The target is methylated-DNA--protein-cysteine methyltransferase.

Target sequence: MQTVSYYNSPIGKILLASDEQGLIGLWLDTDRYYGDNLDKEYSEGGNKYLASAKKWLDIYFQGKEPDFTPQLHLIGTDFQKRVWQALLKIPYGMTTTYKDIAVQAAKDKDHLPIRAAGGAIGRNHICIIIPCHRVVGVNHNLTGYGGGIDKKIQLLKLEGVDINQFKEP

Starting binder sequence: NRLEEEALAIAKELVANAKTIAQKRIFSAIHYDLKTARGAGPEEKRRLWQEARGLAEEFLREFPGEEELVRTARRLLEVINRRLQ

Predicted complex (target, then binder):
Amino acid sequence: MQTVSYYNSPIGKILLASDEQGLIGLWLDTDRYYGDNLDKEYSEGGNKYLASAKKWLDIYFQGKEPDFTPQLHLIGTDFQKRVWQALLKIPYGMTTTYKDIAVQAAKDKDHLPIRAAGGAIGRNHICIIIPCHRVVGVNHNLTGYGGGIDKKIQLLKLEGVDINQFKEP
Amino acid sequence: NRLEEEALAIAKELVANAKTIAQKRIFSAIHYDLKTARGAGPEEKRRLWQEARGLAEEFLREFPGEEELVRTARRLLEVINRRLQ
Repeated sequence: MQTVSYYNSPIGKILLASDEQGLIGLWLDTDRYYGDNLDKEYSEGGNKYLASAKKWLDIYFQGKEPDFTPQLHLIGTDFQKRVWQALLKIPYGMTTTYKDIAVQAAKDKDHLPIRAAGGAIGRNHICIIIPCHRVVGVNHNLTGYGGGIDKKIQLLKLEGVDINQFKEP
Repeated sequence: NRLEEEALAIAKELVANAKTIAQKRIFSAIHYDLKTARGAGPEEKRRLWQEARGLAEEFLREFPGEEELVRTARRLLEVINRRLQ
């Protein structure tokens, strides 16, 4: 059974979702794929996974790096999971490129799946905790973000990234 | 462009008035696509507008009884169709 609850953040209202295995969703109200991991039927309430996510968000929005990761349940294709796992390795306050993520997710170094990796990054179901906002384009180009470019900028600023070095798309 | 501004404003209205997560999913996607289209090149802009049209049509199929939201979504479709002509 999937369970949802809401979290009020400085950048907007967040929808959180979990199942019996872990957190399955974290969406900003402006997210392109808002709520897309939810079945038609779910309950509203709380559980240990939602509580852990809220504790993580409390620390994060104080401008601190949380020292734990909530238990996640990644639902997607094998390729998508490899991409999301690569995103989880991007250190707090740092950025990387779509190419670097594609290299990590690729099974075959002769064919770098840069466009497919970009698609998987954009379909991240667990925003912020899986830090897709830390991926930027080459030549310091800020690119799209599932919750909108202004939210990407706010998250990067919170983490201490110098936004002035980047170009908006 | 006047049609682009109008469509985006209607999409924001739909997001604000969504009553369920399922409705908000559709409307947030429409709003995102139309906002993204502002900075897109011609081919991508057309693709995003076509996608927004499909999403508005999906809402009308799945929630035909939502009288006020249906009226607003039909206004949005009219603007999108004019823009895509």

All structures and binding changes described here are computational predictions, not experimental observations.

## Candidate 1

Problem: Binder Glu67, in helix 4, makes no lasting contact with the target. What does p.Glu67Lys do?

Solution: It is predicted to be neutral, so the starting design remains the template, the best design so far. Lysine also makes no lasting contact, which probably explains why the charge reversal matters little.

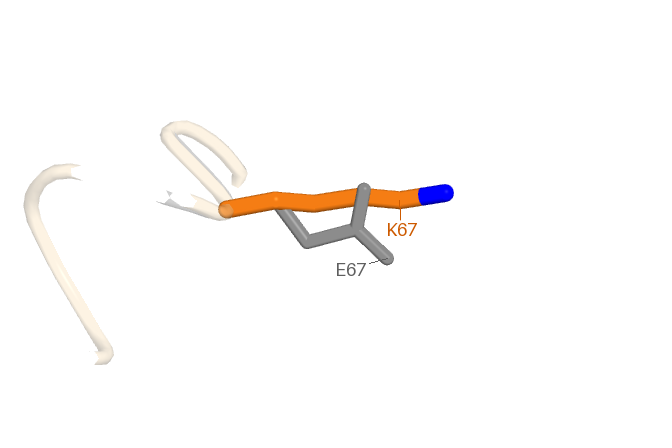
Binder p.Glu67Lys is overlaid on the new pose, old side chain gray and new orange, with no target residue (blue in other close-ups) near enough to draw. Throughout, dashed lines are the polar contacts of just the one model drawn; the text counts only contacts that most of the models share.

## Candidate 2

Problem: Binder Arg25, in helix 2, rests against target Tyr34 and hydrogen-bonds to the target backbone at Tyr34 and Gly35. How does p.Arg25His fare?

Solution: It is predicted to weaken binding greatly and is dropped. No reliable bound arrangement emerges. Histidine may lack the reach and charge that suit this target loop.

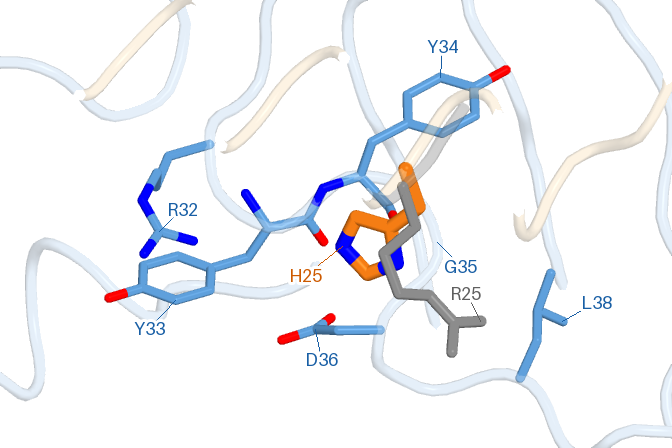
Binder p.Arg25His is overlaid on the template pose near target Tyr34, Gly35 and Asp36.

## Candidate 3

Problem: Binder Arg25 holds the target's Tyr34 loop, while binder Glu51, in helix 3, forms a salt bridge with target Arg32. What follows from p.Arg25Gln with p.Glu51Pro?

Solution: The modelled interface deteriorates sharply, and the template stays. The binder cannot be placed with confidence. Glutamine may be a poor stand-in for arginine, and proline may disrupt the helix, but their effects are not separated.

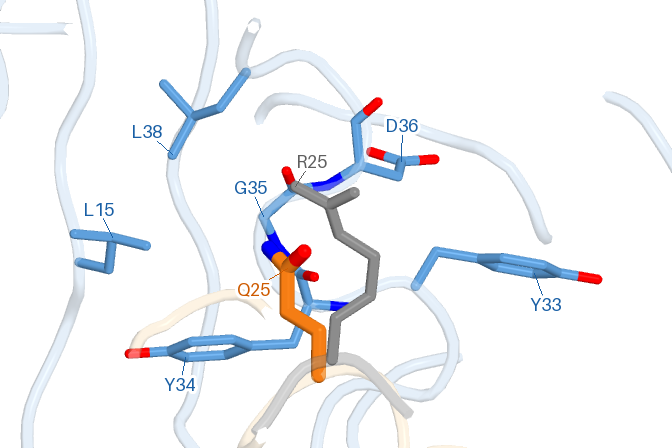
Binder p.Arg25Gln is overlaid on the template pose beside target Tyr34, Gly35 and Asp36.

## Candidate 4

Problem: In helix 2, binder Ser28 hydrogen-bonds to the backbone of target Asp29, while binder Leu34 has no stable target partner. What do p.Ser28Asn and p.Leu34Val do?

Solution: Together they are predicted to strengthen binding greatly, and both enter the template. Binder Asn28 bonds to the backbone of target Asp29 and Asp31 and touches Thr30 between them. Binder Lys24 gains a bond to the target's Asp29 backbone, while binder Val34 stays out of contact. Asparagine's longer amide plausibly fits this loop better than a hydroxyl, though neither substitution is tested alone.

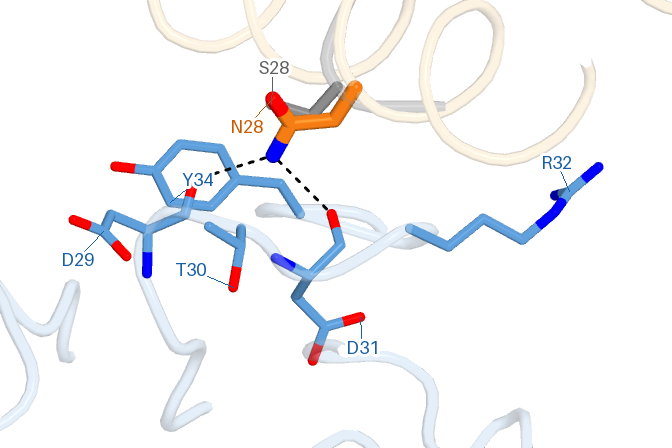
Binder p.Ser28Asn appears with target Asp29, Thr30 and Asp31.

## Candidate 5

Problem: Binder Asp33, in helix 2, and binder Glu51 both form salt bridges with target Arg32. What happens with p.Asp33Thr and p.Glu51Gln?

Solution: The pair is predicted to be deleterious and is not kept. Binder Thr33 loses steady contact, and Gln51 only grazes the target's Arg32. Leaving that arginine without either acidic partner is the likely cost.

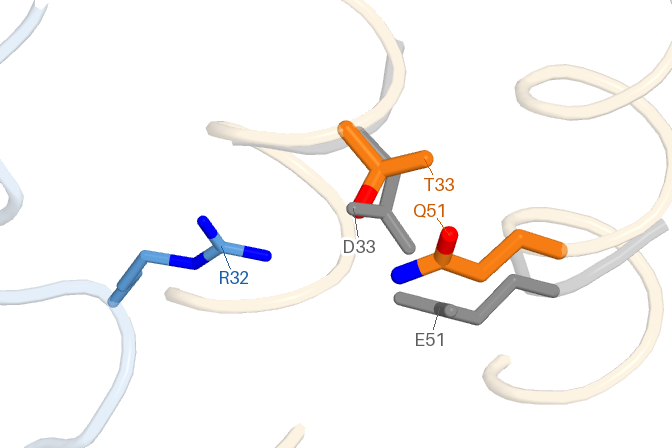
Binder p.Asp33Thr and p.Glu51Gln are shown with target Arg32.

## Candidate 6

Problem: In the current template, binder Arg25 lies against target Tyr34 and Asp36. What is the effect of p.Arg25Glu?

Solution: The modelled interface deteriorates severely, so arginine stays. No dependable pose is found. Glutamate is shorter and may also be repelled by target Asp36.

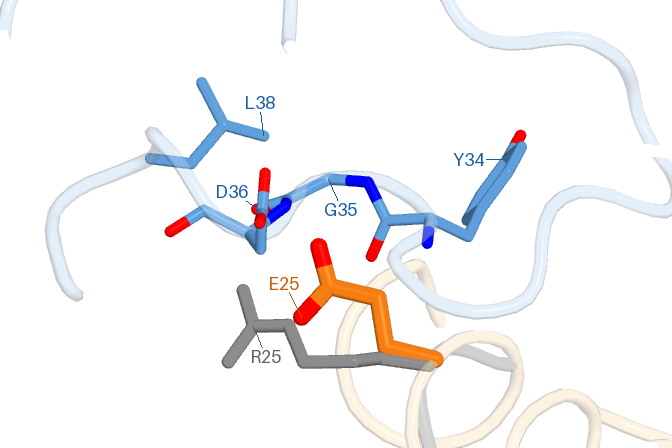
Binder p.Arg25Glu is overlaid on the template pose near target Tyr34 and Asp36.

## Candidate 7

Problem: Binder Asn28 bonds to the target backbone at Asp29 and Asp31, and binder Glu51 pairs with target Arg32. How do p.Asn28Ala and p.Glu51Gln fare?

Solution: They are predicted to weaken binding greatly and are discarded. Binder Ala28 still touches target Thr30, but the hydrogen bonds vanish, as does that from binder Lys24 to target Asp29. Binder Gln51 merely brushes target Arg32. A new salt bridge from binder Lys35 to target Asp150 apparently cannot offset these losses.

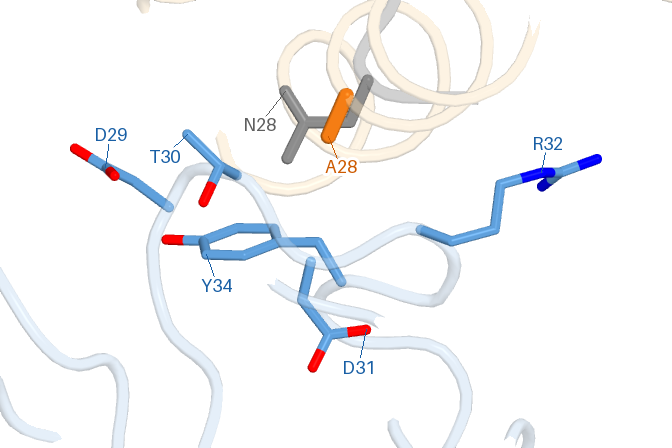
Binder p.Asn28Ala is shown beside target Asp29, Thr30 and Asp31.

## Candidate 8

Problem: Binder Tyr32, in helix 2, leans on target Arg32, the salt-bridge partner of binder Glu51. What comes of p.Tyr32Leu with p.Glu51Lys?

Solution: The modelled interface deteriorates, leaving the template unchanged. Leucine keeps contact with target Arg32, and binder Arg25 gains contact with target Tyr33. However, binder Lys51 puts a positive charge near target Arg32, so repulsion may contribute, as may the loss of the aromatic ring.

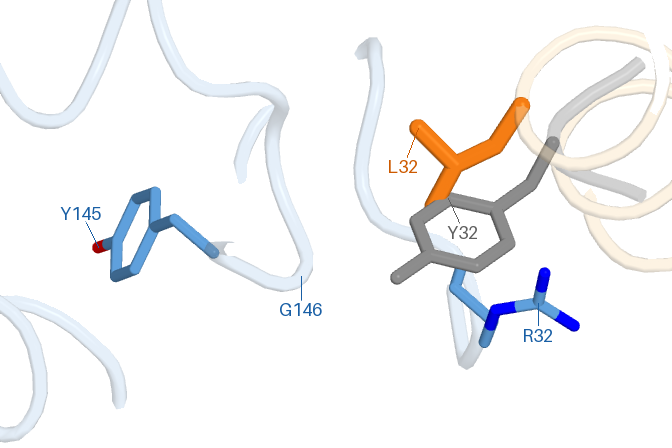
Binder p.Tyr32Leu appears with target Arg32, Tyr145 and Gly146.

## Candidate 9

Problem: In helix 2, binder Ile21 nestles among target Leu15, Tyr34, Leu38 and Tyr42, while binder Lys24 contacts target Asp29 and Tyr34. What do p.Ile21Gln and p.Lys24Arg do?

Solution: They are predicted to be strongly deleterious, and neither is kept. The binder's placement becomes uncertain. A polar amide probably suits this hydrophobic patch poorly, although the bulkier arginine could also interfere.

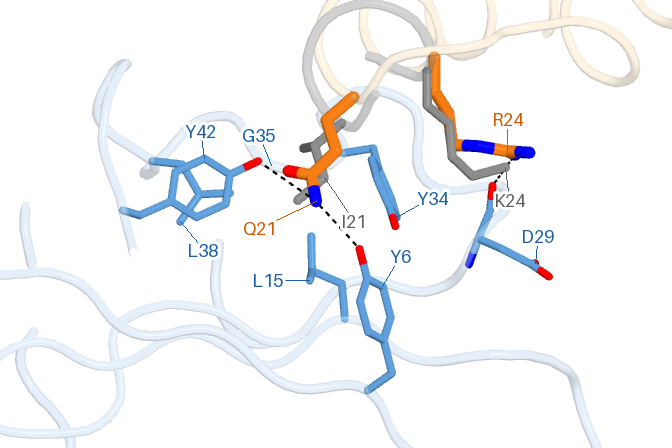
Binder p.Ile21Gln and p.Lys24Arg are shown with target Leu15, Asp29, Tyr34, Leu38 and Tyr42.

## Candidate 10

Problem: Binder Arg25 touches target Tyr34 and Asp36, and binder Tyr32 touches target Arg32. What results from p.Arg25Glu with p.Tyr32Phe?

Solution: This pair is predicted to weaken binding greatly and is set aside. No trustworthy pose emerges. Glutamate alone has the same effect in candidate 6, so little can be learned about phenylalanine.

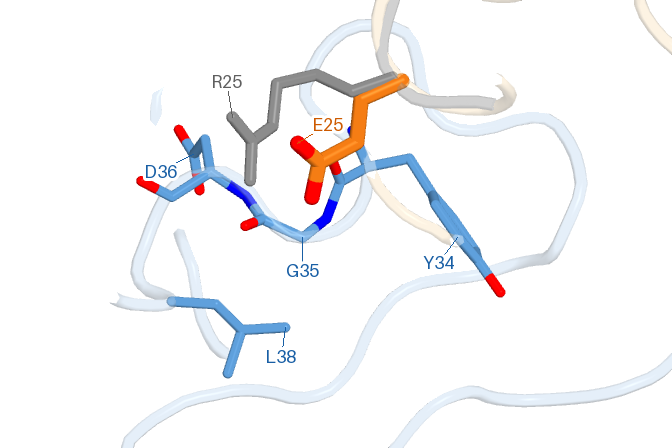
Binder p.Arg25Glu is overlaid on the template pose beside target Tyr34, Gly35, Asp36 and Leu38.

## Candidate 11

Problem: Binder Lys35 and Arg38, in helix 2, have no persistent target contacts. How do p.Lys35Leu and p.Arg38Met fare?

Solution: They are predicted to be beneficial, and both join the template. Neither new side chain engages the target steadily, so the contacts do not explain the gain.

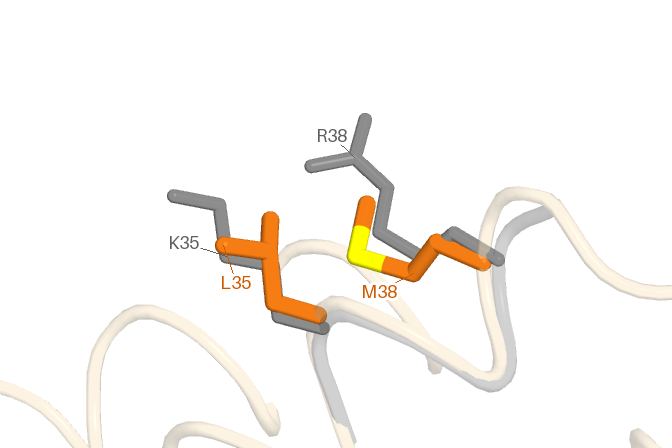
Binder p.Lys35Leu and p.Arg38Met are shown with no target residue near enough to draw.

## Candidate 12

Problem: Binder Ile21 contacts target Leu15, Tyr34, Leu38 and Tyr42, and binder Tyr32 now meets target Arg32 and Gly146. What happens with p.Ile21Leu and p.Tyr32Met?

Solution: The modelled interface deteriorates sharply, and the template stands. Binder Leu21 loses target Leu15 and Leu38, binder Met32 loses target Gly146, and binder Arg25 no longer rests on target Tyr34. Both replacements are hydrophobic, suggesting that shape matters at one or both positions.

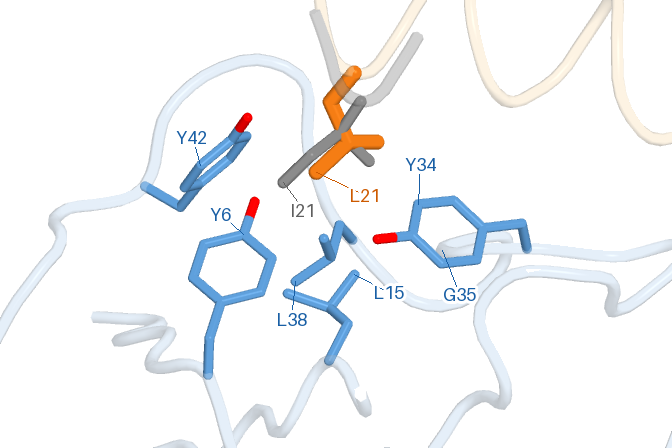
Binder p.Ile21Leu appears with target Leu15, Tyr34, Leu38 and Tyr42.

## Candidate 13

Problem: Binder Ile21 occupies the target's hydrophobic patch, and binder Asn28 bonds to the target backbone at Asp29 and Asp31. What do p.Ile21Glu and p.Asn28Lys do?

Solution: The combination is predicted to be highly deleterious and is dropped. It yields no reliable complex. Burying a charge and removing the bonding amide are both plausible causes.

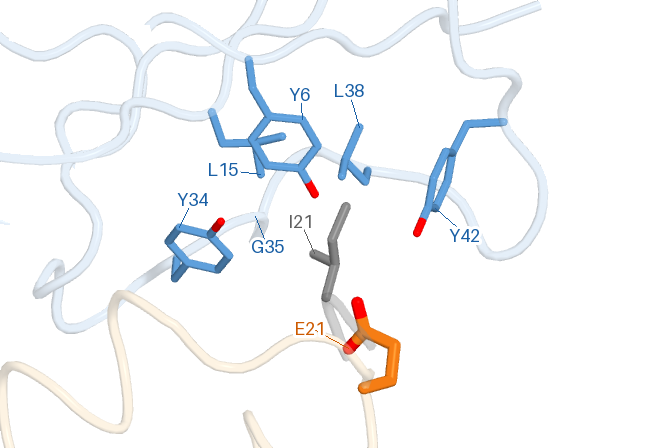
Binder p.Ile21Glu is overlaid on the template pose among target Leu15, Tyr34, Leu38 and Tyr42.

## Candidate 14

Problem: Binder Ile21 sits in that same patch, while binder Tyr32 lies against target Arg32 and Gly146. What follows from p.Ile21Glu with p.Tyr32Arg?

Solution: These substitutions are predicted to weaken binding greatly, and neither is retained. The pose is again uncertain. Glutamate, shared with candidate 13, probably clashes with its nonpolar surroundings, and the new arginine may repel target Arg32.

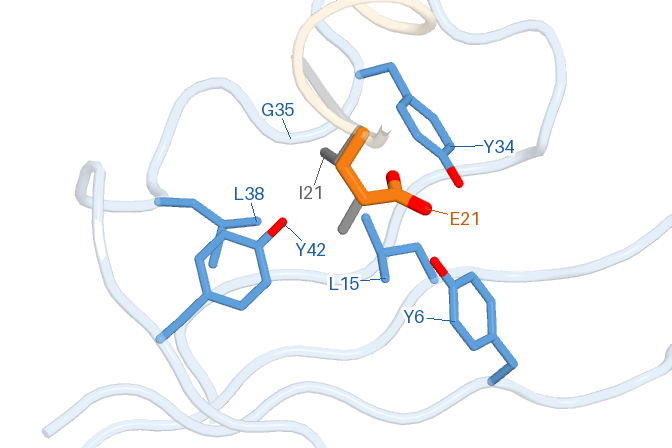
Binder p.Ile21Glu is overlaid on the template pose near target Tyr6, Leu15, Tyr34 and Tyr42.

## Candidate 15

Problem: Binder Glu51 shares target Arg32 with binder Asp33, each forming a salt bridge. What is the effect of p.Glu51Ile?

Solution: The modelled interface improves, and isoleucine enters the template. It hardly reaches target Arg32, but binder Asp33 now lies against that arginine while keeping its salt bridge. Binder Tyr32 gains contact with target Tyr145 and a hydrogen bond to its backbone. Removing the second acid may let these residues settle more favorably. Earlier changes at binder position 51 all come with another substitution, so they do not show that glutamate is needed.

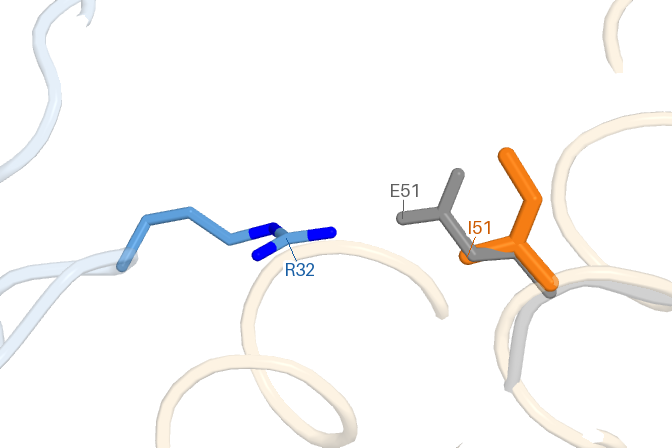
Binder p.Glu51Ile is shown with target Arg32.

## Candidate 16

Problem: Binder Asn28 grips the target loop from Asp29 to Asp31, and binder Asp33 pairs with target Arg32. How do p.Asn28Thr and p.Asp33Thr fare?

Solution: They are predicted to be strongly deleterious and are not kept. Binder Thr28 touches target Thr30 and Tyr34 and bonds to the target backbone at Asp31, but not at Asp29. Binder Thr33 and Ala29 lose target Arg32, and binder Tyr32 loses target Tyr145. Either substitution could contribute, through the missing hydrogen bond or salt bridge.

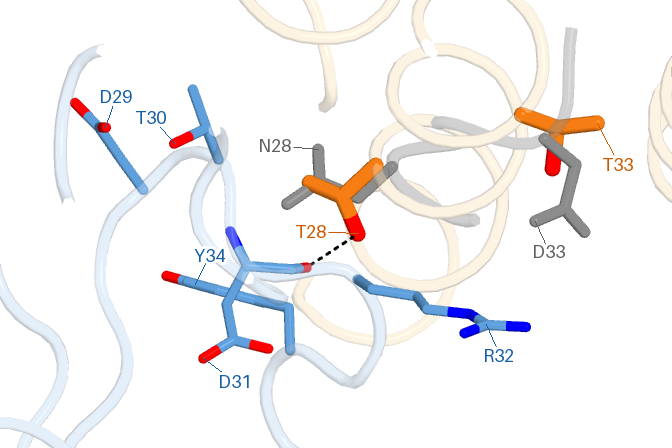
Binder p.Asn28Thr and p.Asp33Thr appear with target Asp29, Thr30, Asp31, Arg32 and Tyr34.

## What the target wants

Candidate 15 is the best design overall. It carries p.Ser28Asn, p.Leu34Val, p.Lys35Leu, p.Arg38Met and p.Glu51Ile, which together are predicted to strengthen binding greatly over the start, with a confidently modelled interface.

Final binder sequence: NRLEEEALAIAKELVANAKTIAQKRIFNAIHYDVLTAMGAGPEEKRRLWQIARGLAEEFLREFPGEEELVRTARRLLEVINRRLQ

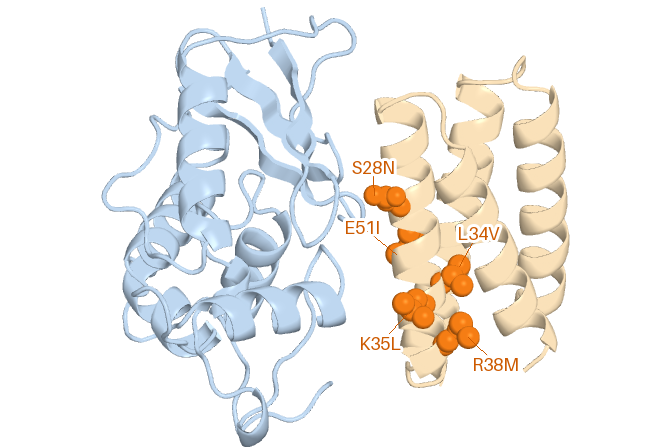
The final complex shows the target in pale blue and the binder in pale orange, with side chains changed from the start as orange spheres.

The predictions favor an interface carried by binder helix 2. They favor isoleucine at position 21 for the target's hydrophobic patch, a long, positive arginine at 25 against target Tyr34 and Asp36, and asparagine at 28 to bond to the target's loop backbone, supported by binder Lys24. Around target Arg32, the best model has a small residue at binder position 29, an acid at 33 and a tyrosine at 32 that also reaches target Tyr145. Isoleucine is preferred to glutamate at binder position 51, as are leucine and methionine together at 35 and 38.

The predictions argue against polar or charged residues at binder position 21, replacing binder Arg25, giving up the hydrogen bonds of binder Asn28, and leaving target Arg32 without an acidic partner or beside another positive charge. Only the preferences at binder positions 25 and 51 rest on single substitutions; the others are inferred from paired substitutions and modelled contacts.